# Antibody Fv design against an MbcA/ParS/Xre antitoxin family protein from Ningiella

Target sequence: MKEIDNLIEHANSKSSQRLLDYLVMTMGDDAETINAWLNTPKKALKNQTPSEQLNTEEGCERVIAMLRKILEQDSRIG

Starting Fv (H: heavy chain, L: light chain, each numbered sequentially; target residues carry no prefix): VH: EVKLVESGGGLVQPGGSRKLSCAASGFTFDDYIMAWVRQAPGKGPEWVAFIFRDGFLKYYADTVTGRFTISRENAKNTLYLEMSSLRSEDTAMYYCARVGSSYSRGFALDYWGQGTSVTVSS VL: DVVMTQTPLSLPVSLGDQASISCRSSQSLLHSNGNSFLHWYLQKPGQSPKLLIYKVSNRASGVPDRFSGSGSGTDFTLKISRVEAEDLGVYFCSQFLQGRITFGGGTKLEIK

The predicted pose of the binder on its target:
């Protein structure tokens, strides 16, 4: 809940709006699932969490790149 | 304010090809997911495709997958739809639409163009 | 694919009447946070569709408060408290789920 609430509060940021679209596309509009994912360490982030990346635009773009890769492997993408 | 203008429609034979364009103005184009929606005469709309802001992610309806390609040129504020292997069931008015943000708008199509007509007929 | 079914197909009214239009989805649109990506559009004669209601009950900019949306899960309703001539046209519901958009077949609001 907290990470999504923070993203909503900063909805004017281009990175926050982009990130929300990718999170919702990947996991649905499901705050609990999104929060769990944001707070789980990832190998691609050297065992840091996606939430730890969100303080900078570069960090947000790294998380977006992860989500894009997940979505590209989805059979729904043409 | 927000304006979407489609072009490139017309009459085409079955099996033919056509490229549609949508010129966007009145908003920051590269901030938005964009979509194509079509509407056959007397029918409800049918979503065709949408494309994320930077052009990497593209989604297609099953009815057009493998035949249509959505693309965008952000520097020109232009959305495209390349259509190939056209069939009579592709006959419709084709609309360009802007996609609202996921959280605040639920990916609703918040602005639509006037449309361009494509007729696939012998 | 999620199938969206609208009833009635045609709704004749007198100006000033209340109107009610139903939209039913073949799958639940309810997300765990209580939201549903269920939207309503109005297509006036000779025009392209315009967004009317988004996320079940939120009016788009410039939409008068005589329009209201409600519903949950699979059953959704658009109500018009007092129909005006400018409200005539075809109403479409739509849904977004898992990267796909589908529309209802439409309900034509017309004068008796």
């Amino acid at each position: 809940m907290k990470e999504i609430d923070n993203l909503i509060e900063h909805a004017n940021s281009k990175s926050s709006q982009r990130l929300l679209d990718y999170l919702v596309m990947t996991m649905g509009d499901d705050a609990e699932t999104i929060n769990a994912w944001l707070n789980t360490p990832k190998k691609a982030l050297k065992n840091q969490t996606p939430s730890e990346q969100l303080n900078t635009e570069e960090g947000c773009e790294r998380v977006i790149a992860m989500l894009r890769k997940i979505l590209e492997q989805d059979s729904r993408i043409g | 304010e927000v304006k979407l203008v489609e072009s490139g429609g017309g009459l085409v034979q079955p099996g033919g090809s056509r490229k549609l364009s949508c010129a966007a103005s009145g908003f920051t184009f590269d901030d938005y997911i964009m979509a194509w929606v079509r509407q056959a005469p007397g029918k409800g709309p049918e979503w065709v495709a949408f494309i994320f802001r930077d052009g990497f992610l593209k989604y297609y309806a099953d009815t057009v997958t493998g035949r249509f390609t959505i693309s965008r040129e952000n520097a020109k504020n232009t959305l495209y739809l390349e259509m190939s292997s056209l069939r009579s069931e592709d006959t419709a008015m084709y609309y360009c639409a802007r996609v609202g943000s996921s959280y605040s708008r639920g990916f609703a199509l918040d602005y639509w163009g006037q449309g361009t007509s494509v007729t696939v007929s012998s | 694919d999620v199938v969206m079914t609208q009833t009635p197909l045609s709704l004749p009214v007198s100006l000033g009447d209340q109107a009610s239009i139903s939209c039913r989805s073949s799958q639940s649109l309810l997300h765990s946070n209580g939201n549903s990506f269920l939207h309503w559009y109005l297509q006036k004669p000779g025009q392209s569709p315009k967004l009317l209601i988004y996320k079940v009950s939120n009016r788009a900019s410039g939409v008068p408060d005589r329009f209201s949306g409600s519903g949950s899960g699979t059953d959704f309703t658009l109500k018009i408290s007092r129909v005006e001539a400018e409200d005539l046209g075809v109403y479409f519901c739509s849904q977004f789920l898992q990267g796909r958009i589908t529309f209802g077949g439409g309900t034509k609001l017309e004068i008796k």

Every structure and binding outcome described here was computed rather than measured.

## 1. H:Asp54 and H:Phe56

The first variant had two CDR-H2 changes: glutamate in place of H:Asp54, which formed salt bridges with Arg18 and Arg68, and leucine in place of H:Phe56, which lay against Arg68. It was predicted to bind better than the starting design and became the template. The glutamate kept both bridges and added a hydrogen bond to Tyr22, while the leucine still met Arg68. The longer acid's reach may have helped, though neither change was tested alone.

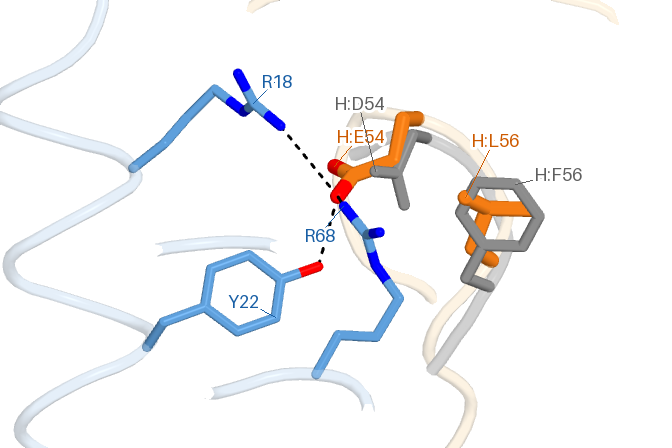
H:Asp54 to glutamate and H:Phe56 to leucine near Arg18, Tyr22 and Arg68, with old side chains gray, new ones orange and the target blue. These views use one predicted model apiece and draw its polar contacts as dashes; the description keeps to bonds found in a majority of the models.

## 2. H:Lys58 and L:His31

Glutamine went in place of H:Lys58, which had no stable contact, and leucine in place of CDR-L1's L:His31, which hydrogen-bonded to Asp29. The pair was predicted to bind worse. The glutamine made no contact either, and the leucine touched Asp29 without bonding, plausibly a poor match for an acidic loop.

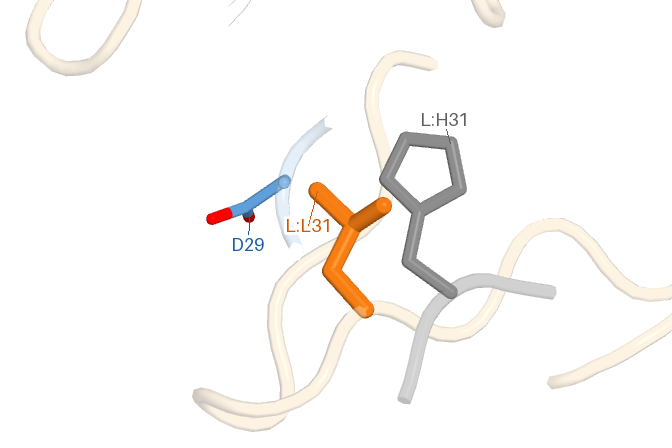
L:His31 to leucine, beside Asp29.

## 3. H:Ser102

Arginine was tried in place of H:Ser102, a CDR-H3 residue hydrogen-bonded to Asp21. This variant was predicted to bind far worse, and no reliable arrangement of the complex emerged. Although its charge complements aspartate, arginine may have been too large for the site.

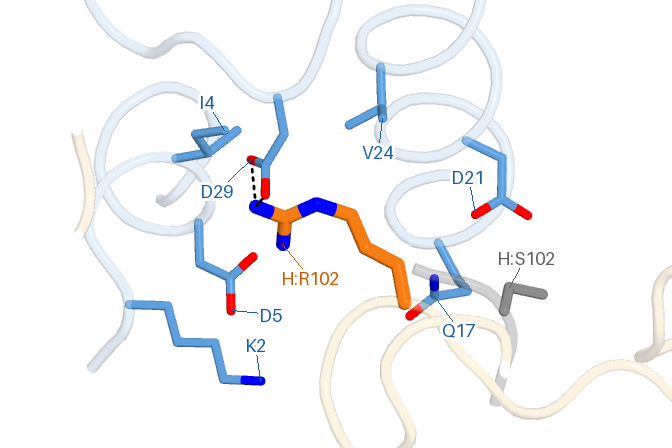
H:Ser102 to arginine, with Lys2, Ile4, Asp5, Gln17, Asp21, Val24 and Asp29.

## 4. H:Ser104

Valine went in place of H:Ser104, which had no lasting contact with the target. Predicted binding was about the same, and the template was kept. The valine also stayed clear, which probably explains the tolerance.

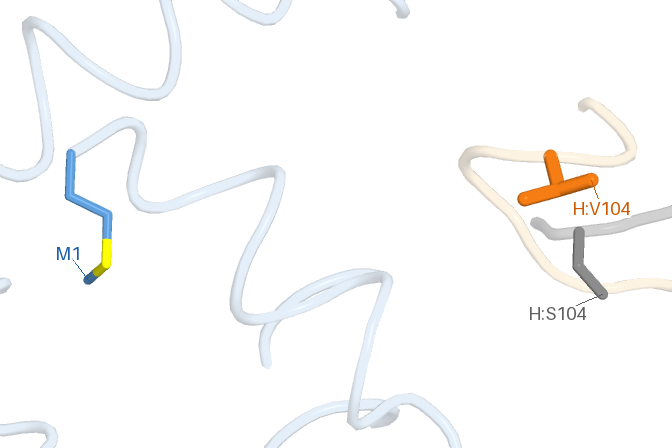
H:Ser104 to valine, with Met1.

## 5. H:Phe52 and L:Gln98

This variant had leucine in place of H:Phe52, which rested on Tyr22 and Met25, and arginine in place of L:Gln98, then without a stable contact. It was predicted to bind worse. The leucine reached Tyr22 but not Met25, and the arginine found no partner. A broad ring may be needed to span both target side chains.

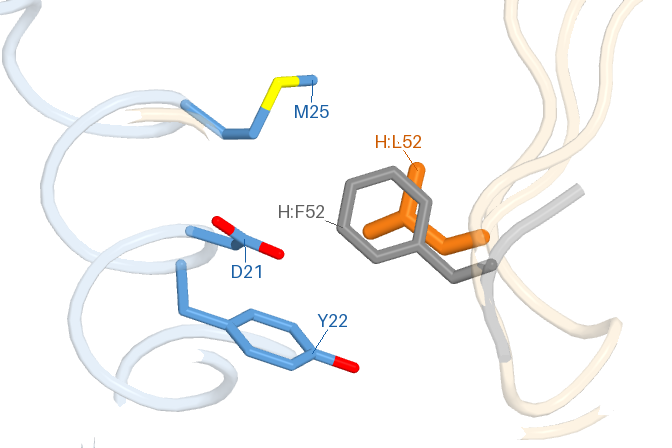
H:Phe52 to leucine, near Asp21, Tyr22 and Met25.

## 6. H:Tyr59 and H:Ser101

Leucine in place of H:Tyr59, which leaned on Met25, came with methionine in place of H:Ser101, which grazed Gln17. Together they were predicted to bind far worse. The leucine met Met25 and Ile77, the methionine still only brushed Gln17, and H:Glu54 lost its bridge to Arg68. That loss may have mattered, but the contacts hardly explain so large a drop.

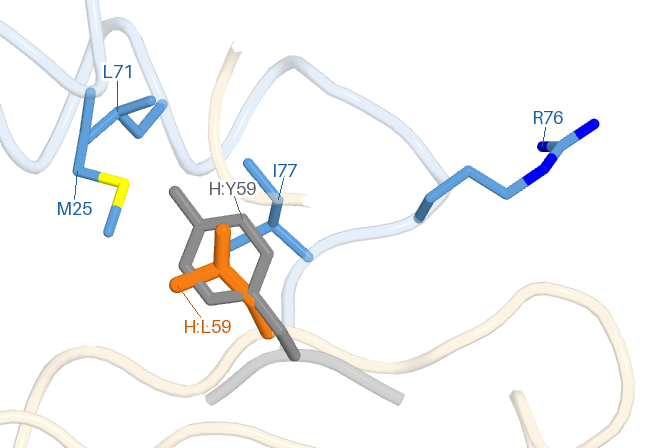
H:Tyr59 to leucine, with Met25, Leu71, Arg76 and Ile77.

## 7. H:Leu56 and H:Ser102

Isoleucine was put in place of H:Leu56, which lay along Arg68, and asparagine in place of H:Ser102, bonded to Asp21. The result was predicted to bind far worse. The isoleucine only skimmed Arg68 and Glu72, and the asparagine only skimmed Gln17 and Asp21. Isoleucine's early branch or asparagine's extra bulk could have spoiled the fit.

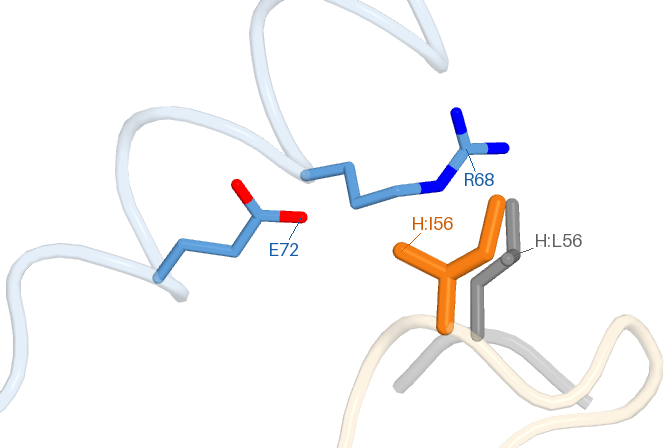
H:Leu56 to isoleucine, near Arg68 and Glu72.

## 8. H:Tyr103 and L:Gln98

Leucine went in place of both H:Tyr103 and L:Gln98. The tyrosine had covered Leu20 and Val24 and hydrogen-bonded to Asp29 and, through its backbone, Asp21; the glutamine had no stable contact. The variant was predicted to bind better and became the template. H:Leu103 gave up those bonds and settled against Ile4, Leu20 and Val24, while L:Leu98 brushed the stretch from Met25 to Gly28. An aliphatic side chain plausibly suited the hydrophobic patch, though either change could have contributed.

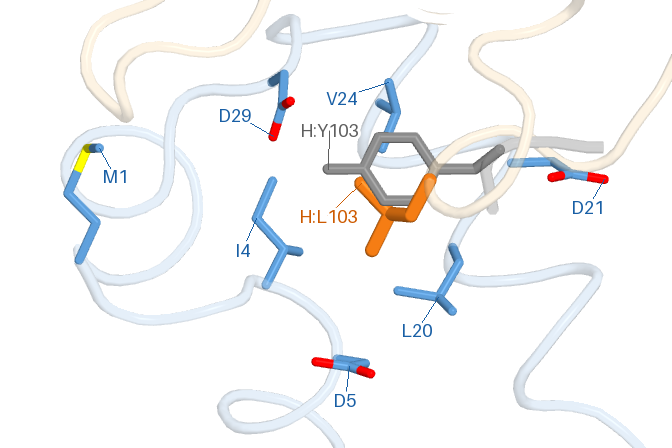
H:Tyr103 to leucine, among Met1, Ile4, Asp5, Leu20, Asp21, Val24 and Asp29.

## 9. H:Ser102

Arginine in place of H:Ser102 was tried on the new template, where the serine touched Val24 and bonded to Asp21 through both backbone and side chain. Again it was predicted to bind far worse. The complex could not be modelled with confidence, consistent with a shortage of room.

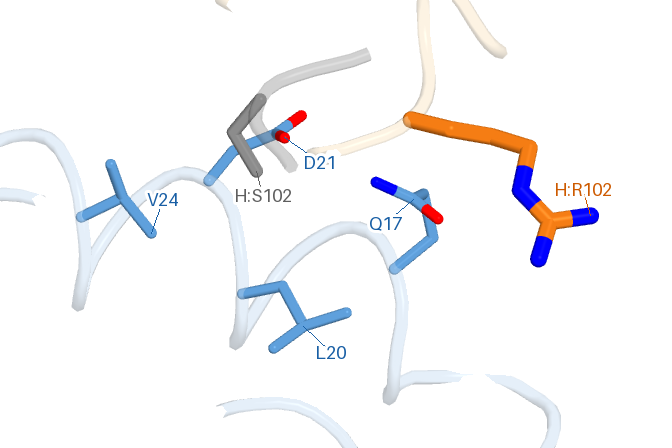
H:Ser102 to arginine, overlaid on the template's pose, with Gln17, Leu20, Asp21 and Val24.

## 10. H:Arg53

Glutamine went in place of H:Arg53, which lay against Gln17 and Arg18 and formed a salt bridge with Asp21. This single change was predicted to bind better and was carried into the template. The glutamine stayed against Arg18 and hydrogen-bonded to Asp21. Nearby, H:Asp31 gained a backbone bond to Gln17, and H:Ser102 bonded to the backbone of Leu20. Removing a positive charge beside Arg18 probably outweighed the lost bridge.

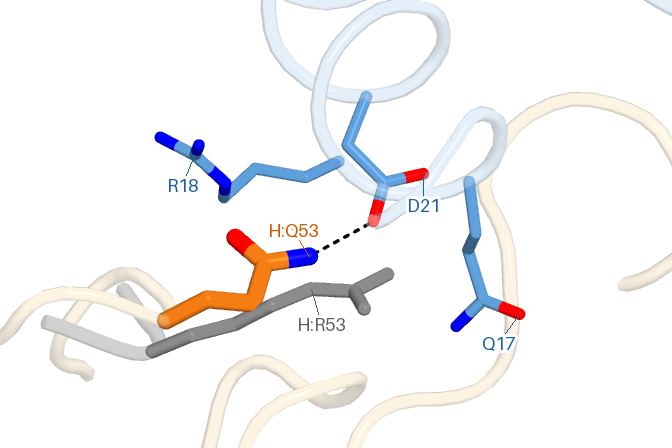
H:Arg53 to glutamine, with Gln17, Arg18 and Asp21.

## 11. H:Ser102 and H:Arg105

Arginine in place of H:Ser102, now engaging Leu20, Asp21 and Val24, was combined with proline in place of H:Arg105, which had no stable contact. The combination was predicted to bind worse. The new arginine bridged to Glu3, Asp5 and Asp29 but left Asp21, and the proline stayed off the target. H:Leu103 lost Val24 and H:Phe107 lost Met25, suggesting that the loop's close fit had been disturbed.

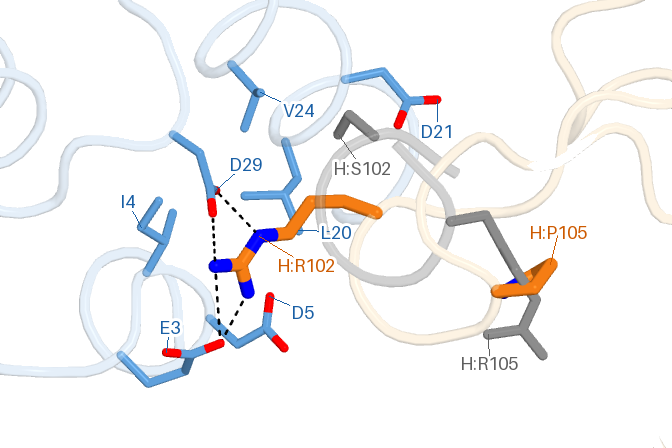
H:Ser102 to arginine and H:Arg105 to proline, with Glu3, Ile4, Asp5, Leu20, Asp21, Val24 and Asp29.

## 12. H:Glu54 and H:Ser102

Aspartate went in place of H:Glu54, which bonded to Arg18, Arg68 and Tyr22, and arginine in place of H:Ser102, seated against Leu20, Asp21 and Val24. This variant was predicted to bind worse. The aspartate kept all three polar links, whereas the arginine merely grazed Gln17, making it the likelier cause.

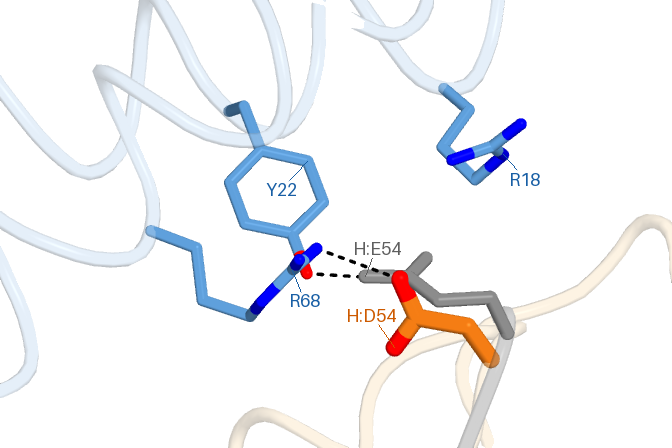
H:Glu54 to aspartate, with Arg18, Tyr22 and Arg68.

## 13. H:Asp31 and L:Asn33

The changes were leucine in place of H:Asp31, whose backbone bonded to Gln17, and tyrosine in place of L:Asn33, which hydrogen-bonded to Asp29. Predicted binding hardly moved, and neither was kept. The leucine preserved the backbone bond, and the tyrosine traded Asp29 for contact with Ala31, perhaps an even exchange.

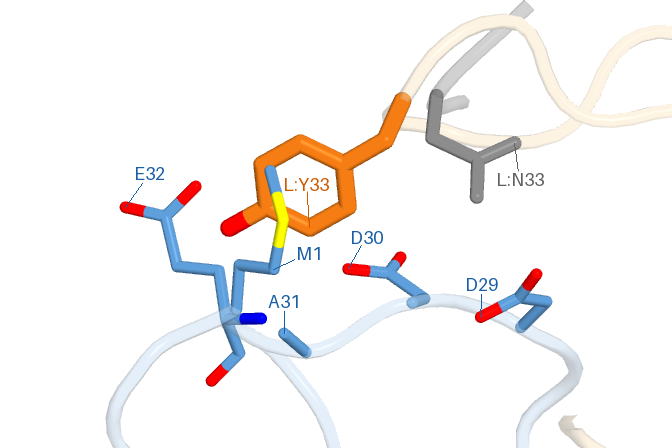
L:Asn33 to tyrosine, near Met1, Asp29, Asp30, Ala31 and Glu32.

## 14. H:Leu56 and H:Leu57

Proline went in place of H:Leu56, next to Arg68, and methionine in place of H:Leu57, which sat among Tyr22, Arg68 and Leu71. The variant was predicted to bind worse. The methionine kept those neighbors and added Glu72, but the proline lost touch with the target. That gap, or a constrained backbone, may have been the cost.

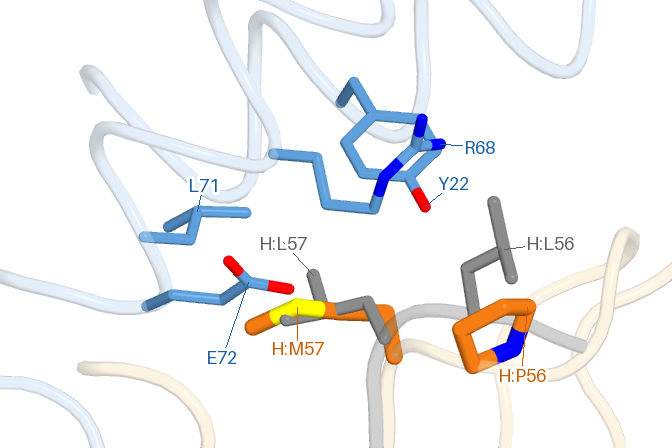
H:Leu56 to proline and H:Leu57 to methionine, with Tyr22, Arg68, Leu71 and Glu72.

## 15. H:Leu56

Glutamate alone was tried in place of H:Leu56, which rested against Arg68. It was predicted to bind worse. The new acid bridged to Arg18 and bonded to Tyr22, while H:Glu54 lost both interactions. The two acids apparently competed for the same partners and may have repelled each other.

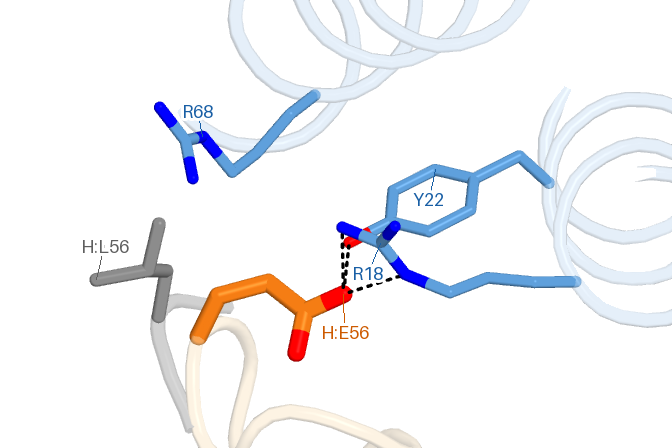
H:Leu56 to glutamate, with Arg18, Tyr22 and Arg68.

## 16. H:Ser102 and L:Phe96

Alanine went in place of both H:Ser102, bonded to Leu20 and Asp21, and L:Phe96, which touched Met25. The variant was predicted to bind about as well as the template, which was retained. H:Ala102 kept the backbone bond to Asp21 and stayed close to Val24, while L:Ala96 lost contact. Small size therefore seemed to matter more at H:102 than the hydroxyl.

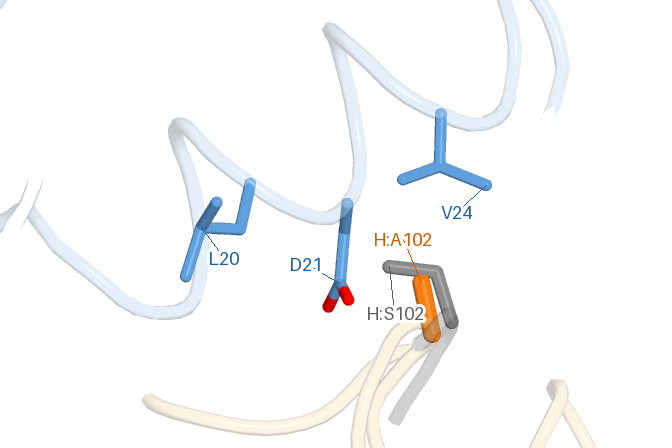
H:Ser102 to alanine, with Leu20, Asp21 and Val24.

## 17. H:Asp31 and L:Ser32

Serine in place of H:Asp31, backbone-bonded to Gln17, was paired with arginine in place of L:Ser32, hydrogen-bonded to Asp30. No clear difference in binding was predicted, so the template stood. The backbone bond survived, and the arginine bridged to Asp30 and Glu32. Those bridges may have been too exposed to water to add much.

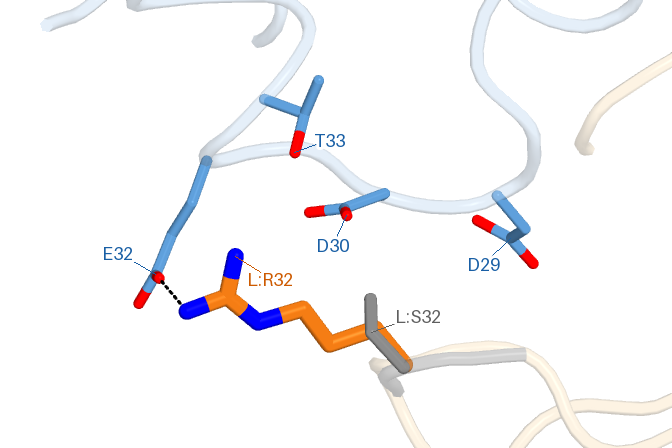
L:Ser32 to arginine, near Asp29, Asp30, Glu32 and Thr33.

## The best design

Variant 10 was the best overall and was predicted to bind far better than the start. It carried H:Gln53, H:Glu54, H:Leu56, H:Leu103 and L:Leu98, the last without a stable contact in the final model.

Final sequence: VH: EVKLVESGGGLVQPGGSRKLSCAASGFTFDDYIMAWVRQAPGKGPEWVAFIFQEGLLKYYADTVTGRFTISRENAKNTLYLEMSSLRSEDTAMYYCARVGSSLSRGFALDYWGQGTSVTVSS VL: DVVMTQTPLSLPVSLGDQASISCRSSQSLLHSNGNSFLHWYLQKPGQSPKLLIYKVSNRASGVPDRFSGSGSGTDFTLKISRVEAEDLGVYFCSQFLLGRITFGGGTKLEIK

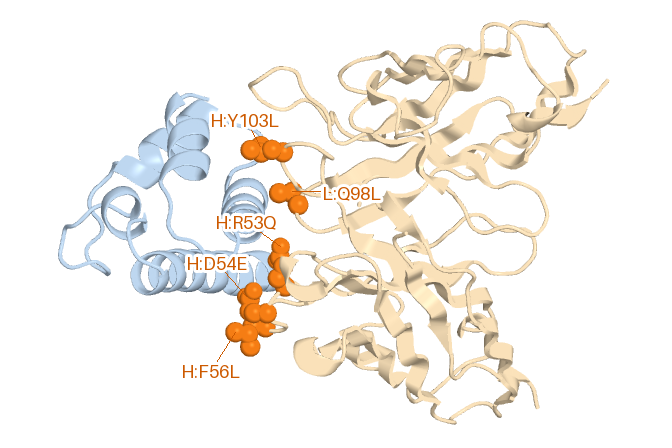
The final complex, with the target pale blue, the binder pale orange and side chains that differ from the start as orange spheres.

## What the predictions favor

CDR-H2 and CDR-H3 carried most of the modelled interface. Around Arg18, Tyr22 and Arg68, the predictions favor one acid at H:54, a neutral hydrogen-bonding residue at H:53 and leucines at H:56 and H:57. They disfavor a positive charge at H:53 or a second acid at H:56. Variants lacking the rings at H:52 and H:59 were predicted to bind worse, though each carried another change.

Against Asp21 and Val24, the predictions favor serine or alanine at H:102; every larger replacement came with weaker predicted binding, even when it formed salt bridges. Leucine at H:103 appears to suit Leu20 and Val24, and the phenylalanines at H:50, H:52 and H:107 covered Met25. CDR-L1 met Asp29 and Asp30 mainly through polar side chains, with L:His31 probably worth keeping, while L:32, L:33, L:96, H:31 and H:104 appeared tolerant of the changes tried.